Binding a loop and a helix on a PilZ domain

A binder for this site on a PilZ domain-containing protein from Sphingomonas has to cover a patch of mixed chemistry. A loop presents methionine, tryptophan and proline, the helix beside it mixes nonpolar and polar side chains, and charged residues lie around the rim. Burying the greasy groups is favorable, but any polar group stripped of water needs a new partner. All structures here are computed, and each verdict rests on a prediction of interface quality, with no affinity measured.

Target: MRGDRRGLKITQGVDRREAMRWPVSIAVAVKESRFCFQDVRLVEISRLGCRLETGFLLELGMETVLRLPGFKPLPAKVVWSNRAAAGLQFLAPLHPGVVTHIISLPTPEQQASYRPLSEPG

Starting binder, 72 residues: LGPLTDREARRAYRRFAALLRAFHFAENAGDRRAMRRITRRMKRIFERIKPRASPDFVAMIRFIIAFMESAQ

Predicted starting complex, target first:
């Protein structure tokens, strides 16, 4: 039926692509200035970027680096920031395997509790 | 049946991320039965949402499932 193909217009799908961000909770370090890294929490990750809970402002447009345990530093640019959080855009899109490994990292709460990830809740 | 809303997509991402982390813990414990069970659960949820999900979302979940299956 022609109607079902026309009812699935690509324009609606385009409006949803920016929501391709995975919720995580990972302790990471971000370069706050030319001389300083700060420990922050990574709370969303995608191939194109991430969201940090910072507790401080990052300079808009600054090129920075995100450091995760066991990974090479990830170059990024600050695209928005407020006192609580910041959004970074990676200088190059991440490989899907990199995103998959980041998503699989334990949260600090999971590591401390030693509980299975069976979704108790 | 319309596309996933932003709220629905974020909920699905949260569920898939939790399942992937559970798979990781099961793998580290050598619990192959749990690994298979978690993979089946992810595939079941994926099939339900796939008709409403964006192509990029579908491709990423397919990659994750293939990753999990290759580890078994």
């Amino acid at each position: 039926m022609r109607g079902d193909r026309r009812g699935l217009k690509i324009t609606q799908g385009v409006d949803r692509r920016e929501a391709m961000r995975w919720p995580v909770s990972i302790a990471v370090a971000v370069k706050e200035s030319r001389f300083c890294f700060q420990d922050v929490r990574l709370v969303e990750i995608s191939r194109l970027g991430c969201r940090l809970e910072t507790g401080f402002l990052l300079e808009l447009g600054m090129e920075t680096v995100l450091r995760l345990p066991g990974f090479k530093p990830l170059p990024a640019k600050v695209v928005w920031s407020n006192r609580a959080a910041a959004g970074l855009q990676f200088l190059a899109p991440l490989h899907p395997g990199v995103v998959t490994h980041i998503i699989s990292l334990p949260t600090p709460e999971q590591q401390a509790s030693y509980r299975p990830l069976s979704e108790p809740g | 049946l319309g596309p996933l809303t932003d709220r629905e997509a974020r909920r699905a991402y949260r569920r898939f991320a939790a399942l992937l982390r559970a798979f990781h813990f099961a793998e580290n414990a050598g619990d192959r039965r749990a690994m298979r069970r978690i993979t089946r659960r992810m595939k079941r949820i994926f099939e339900r949402i796939k008709p409403r999900a964006s192509p990029d979302f579908v491709a990423m979940i397919r990659f994750i499932i293939a990753f999990m299956e290759s580890a078994q």

The binder meets the target with its first and third helices. The starting sequence is the first working design, and each candidate is compared with the working design of the moment.

The first candidate is R21->A, in binder helix 1, where arginine rests against target S104. It is predicted to bind far worse. No reliable bound arrangement emerges, so there are no new contacts to read, although the long side chain presumably supplies something alanine cannot.

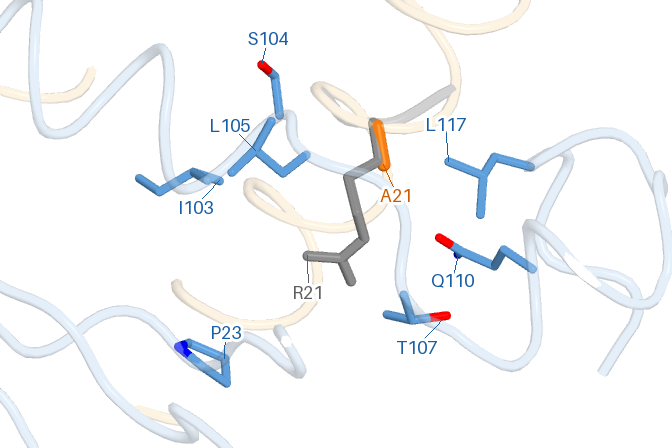
R21->A is overlaid on the earlier pose near target I103, S104 and Q110, with the old side chain gray, the new one orange and target residues blue. In every panel, a dashed line is a polar contact in that particular model; only those that persist from model to model count as bonds in the text.

I64->H replaces a helix 3 isoleucine that touches target W22 and T100. Predicted binding falls sharply, and the binder cannot be placed with confidence. A polar imidazole is probably a poor substitute for hydrocarbon against the tryptophan.

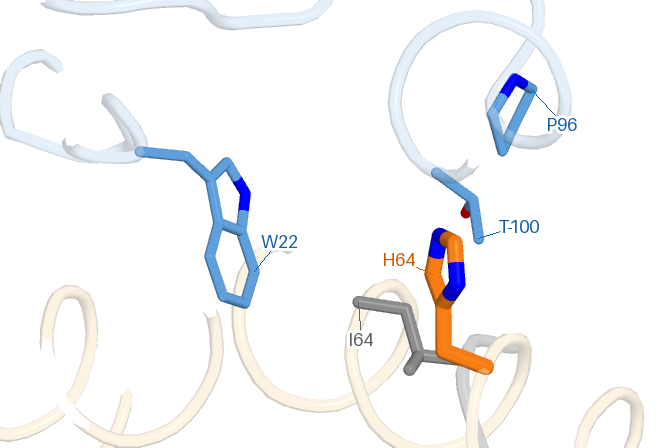
I64->H is overlaid on the earlier pose beside target W22, P96 and T100.

R21->G removes the binder side chain next to target S104 altogether. This too is predicted to bind far worse, with no dependable pose. Glycine can loosen a helix, but helix-friendly alanine also fails here, which points to the loss of arginine itself.

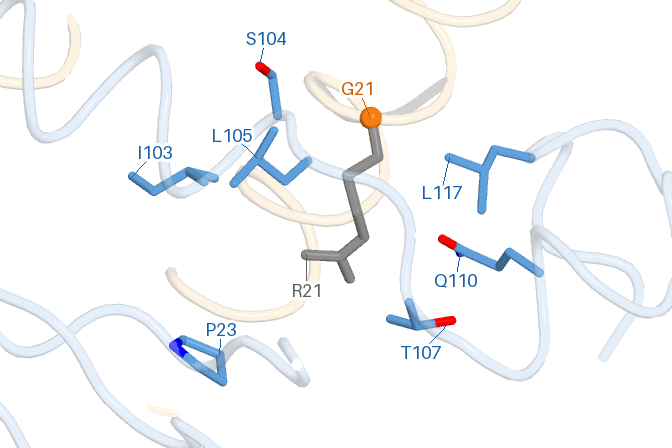
R21->G is overlaid on the earlier pose near target I103, S104, L105 and Q110.

Y13->M alters a helix 1 tyrosine lying along target M20, R21, W22 and P23. The candidate is predicted to bind better and becomes the working design. Methionine keeps the first three contacts and adds none, so contacts alone do not explain the gain. A flexible chain may fit the loop more easily than a rigid ring.

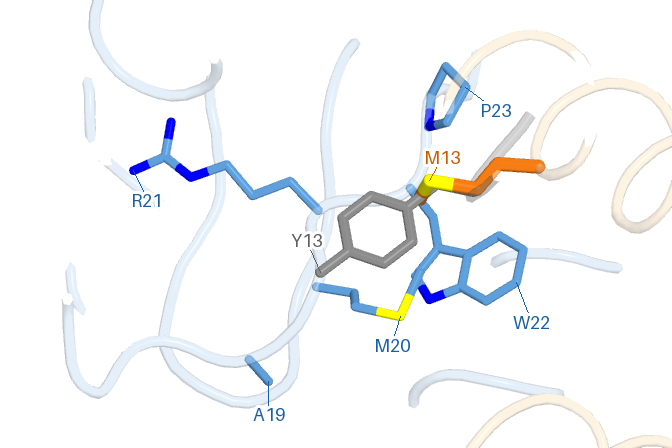
Y13->M is shown against the target loop from A19 to P23.

A22->L enlarges a helix 1 residue that has no consistent contact with the target. Predicted binding is about the same, and alanine stays. Leucine finds no steady partner either, so its extra surface apparently goes unused.

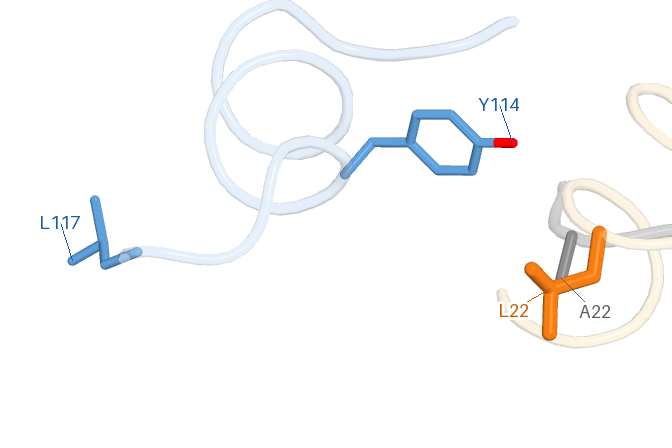
A22->L is shown with target Y114 and L117.

A17->I enlarges another helix 1 alanine, one that only grazes target I103. The result is predicted to bind far better and is carried forward. Isoleucine reaches target W22, P23 and I103, probably filling a nonpolar gap between loop and helix. Elsewhere, binder D56 gains contact with target A19, a hydrogen bond to the M20 backbone and a salt bridge with R47.

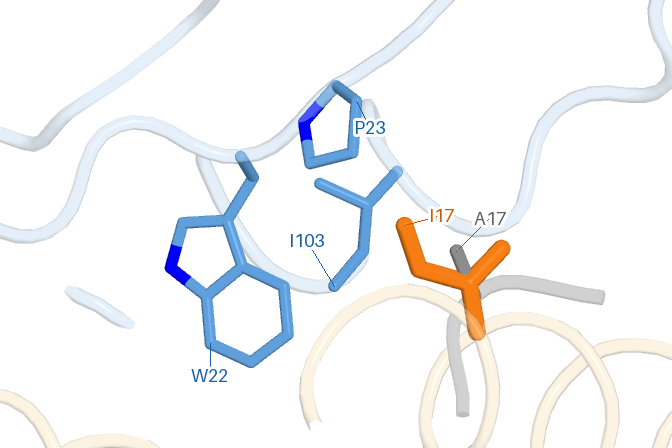
A17->I is shown among target W22, P23 and I103.

M60->E puts a charge in helix 3, where methionine touches target W22, P96 and V99. The candidate is predicted to bind worse and is set aside. Glutamate lies against target M20 and hydrogen-bonds to its backbone and to W22. The binder shifts, and its D56 trades those recent contacts for a hydrogen bond to the target E18 backbone. In this setting, the new bonds may not repay what is lost.

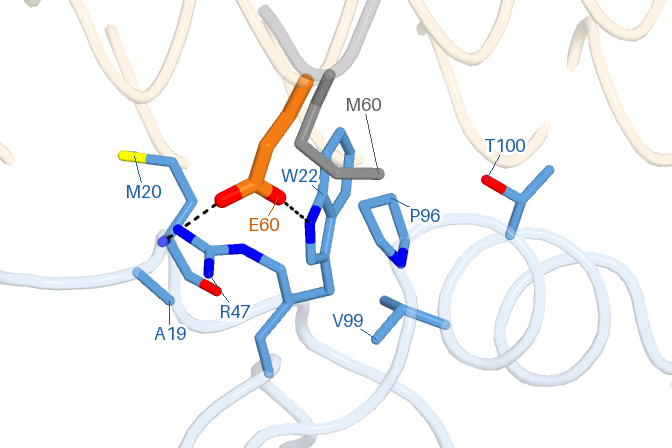
M60->E is shown with target M20, W22, R47, P96 and V99.

I61->V trims a helix 3 residue that touches target W22. The prediction hardly moves, and the change is not kept. Valine still reaches the tryptophan, now joined by binder F16, so the missing carbon seems dispensable.

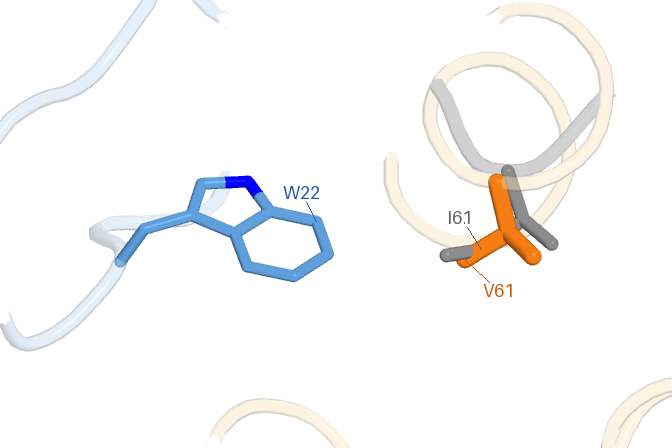
I61->V is shown beside target W22.

Next comes H24->R + M60->E + I61->V. Binder H24, in helix 1, only brushes target S104, while M60 covers target W22, P96 and V99, and I61 also meets W22. The combination is predicted to bind better, and all three changes enter the working design. R24 hydrogen-bonds to target H101 and leans on S104, E60 again bonds to the target M20 backbone and W22, and V61 scarcely reaches W22. Binder F25 gains target P116, while D56 again switches to the target E18 backbone. Since E60 alone is unfavorable and V61 neutral, arginine is a plausible source of the gain, but it is not tested alone and the changes may depend on one another.

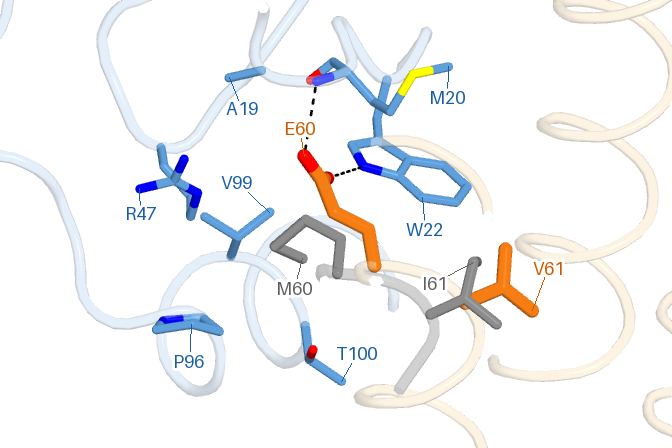
The M60->E + I61->V part of the candidate is shown with target M20, W22, P96 and V99.

D56->R reverses the charge of the helix 3 residue bonded to the target E18 backbone. Predicted binding is essentially unchanged, so aspartate stays. Arginine lies against target E18 and A19 without that bond, while binder R24 gains one to target S104. Such small trades may cancel.

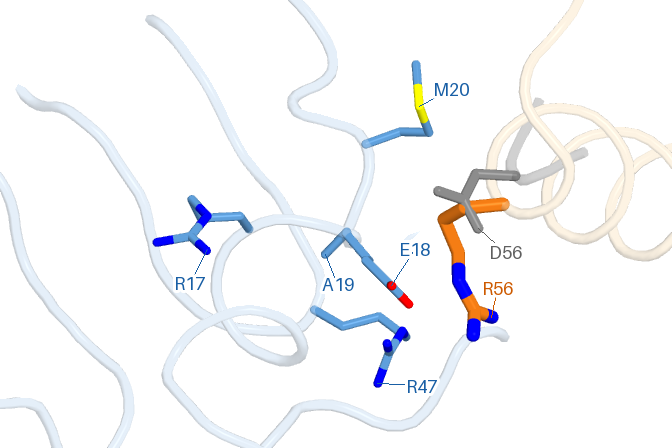
D56->R is shown near target E18, A19 and R47.

L20->V shortens a helix 1 leucine spanning target T100, I103 and S104. This candidate is predicted to bind far worse. Valine retains only I103, and the binder also loses the salt bridge from its R10 to target E44 and the contact from its F25 to target P116. Leucine's reach seems necessary to seat one helix against the other.

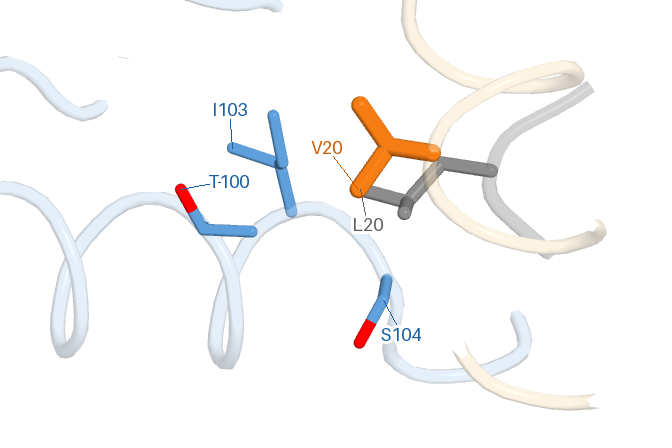
L20->V is shown facing target T100, I103 and S104.

I17->V takes one carbon from the binder residue bridging target W22, P23 and I103. Binding is predicted to be worse. Valine touches I103 but misses the loop, much as alanine does, supporting the idea that this side chain must span the gap.

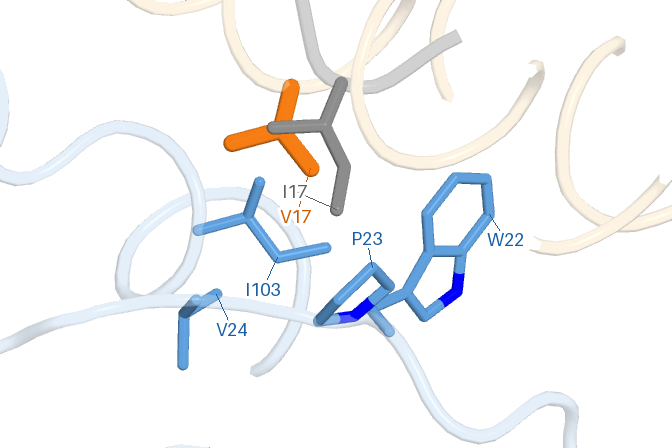
I17->V is shown with target W22, P23, V24 and I103.

R41->D reverses a charge in binder helix 2, at a position without lasting target contact. The prediction stays about level, and arginine remains. Aspartate has no regular partner either, which likely explains the indifference.

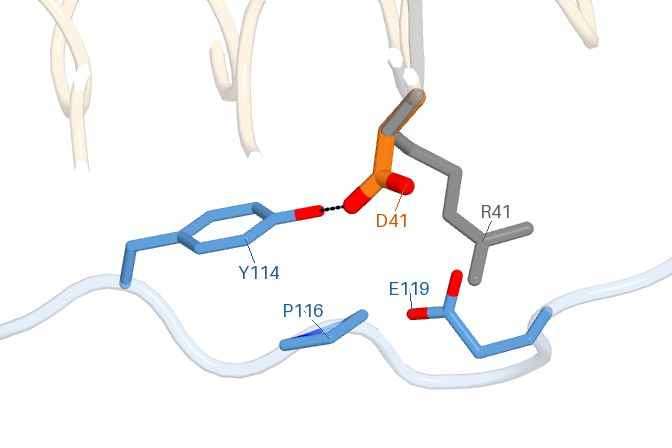
R41->D is shown with target Y114, P116 and E119, the old binder overlaid on the new pose.

F25->N replaces a helix 1 ring resting on target Y114 and P116. The candidate is predicted to bind worse. Asparagine holds neither contact, probably because a small amide cannot match the broad nonpolar face that suits tyrosine and proline rings.

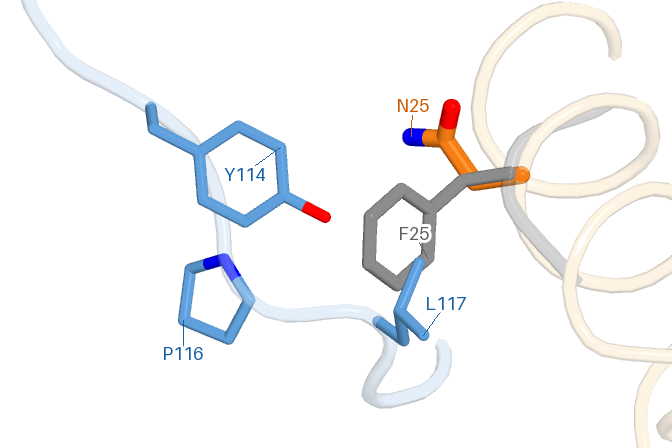
F25->N is shown beside target Y114, P116 and L117.

R24->N shortens the binder residue that bonds to target H101 and touches S104. Worse binding is predicted. Asparagine hydrogen-bonds to S104 instead, and binder F25 loses target P116. Reaching H101 may matter more than simply making a hydrogen bond.

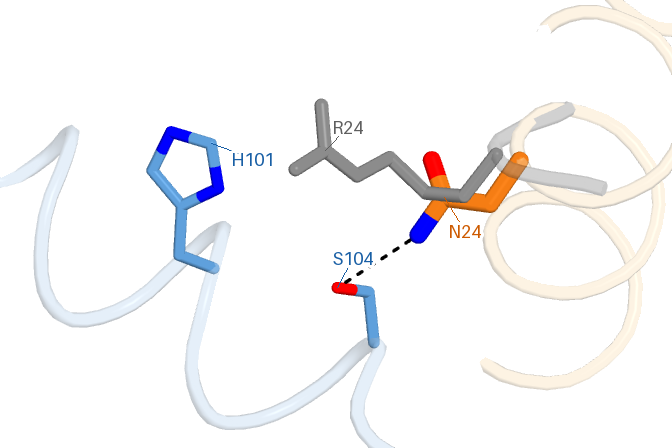
R24->N is shown with target H101 and S104.

In E27->Q + D56->E + E60->S, binder E27 has no steady partner, D56 bonds to the target E18 backbone, and E60 bonds to the target M20 backbone and W22. Together the changes are predicted to bind worse. Q27 remains unengaged, E56 lies along target E18 to M20 and bonds to the A19 and M20 backbone, and S60 merely touches M20. Losing the bonds from position 60 may outweigh the gains, though no single change can be blamed.

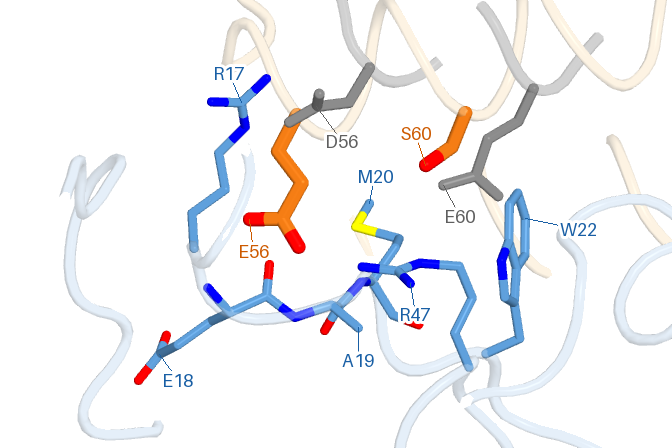
The D56->E + E60->S part of the candidate is shown with target E18, A19, M20 and W22.

The best design overall carries Y13->M + A17->I + H24->R + M60->E + I61->V. It is predicted to bind far better than the start, with a confidently modelled interface.

Final binder: LGPLTDREARRAMRRFIALLRAFRFAENAGDRRAMRRITRRMKRIFERIKPRASPDFVAEVRFIIAFMESAQ

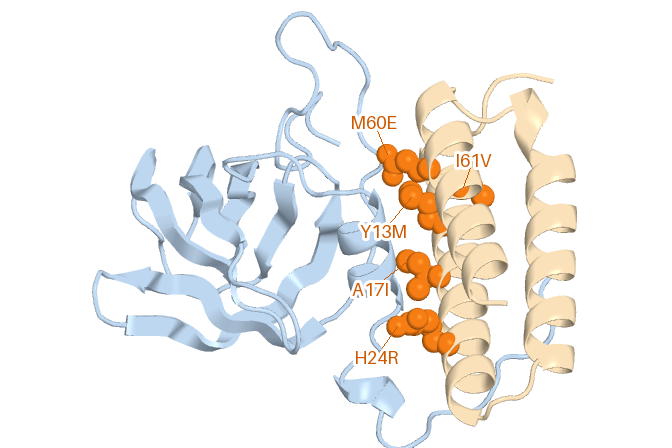
The final complex is shown with the target pale blue, the binder pale orange and side chains that differ from the start as orange spheres.

The predictions favor a closely fitted nonpolar center. On the binder, that means methionine at 13 along the target loop, isoleucine at 17 bridging target W22 and I103, leucine at 20 against the target helix, and isoleucine at 64 on W22. Binder F25 extends the nonpolar contact to target Y114 and P116. Binder F57, F63 and F67 also cover the loop and helix, although no candidate tests them.

Around that center, the predictions favor long polar side chains. In the final model, binder R21 hydrogen-bonds to target Q110 and the backbone of I103 and L105, and binder R24 reaches target H101. Glutamate at 60 bonds to the target loop, but is favored only in combination with R24 and V61. Binder positions 22, 41, 56 and 61 tolerate the single changes tried. The changes to avoid are shortening 17 or 20, cutting back the arginines at 21 or 24, and placing polar groups at 25 or 64.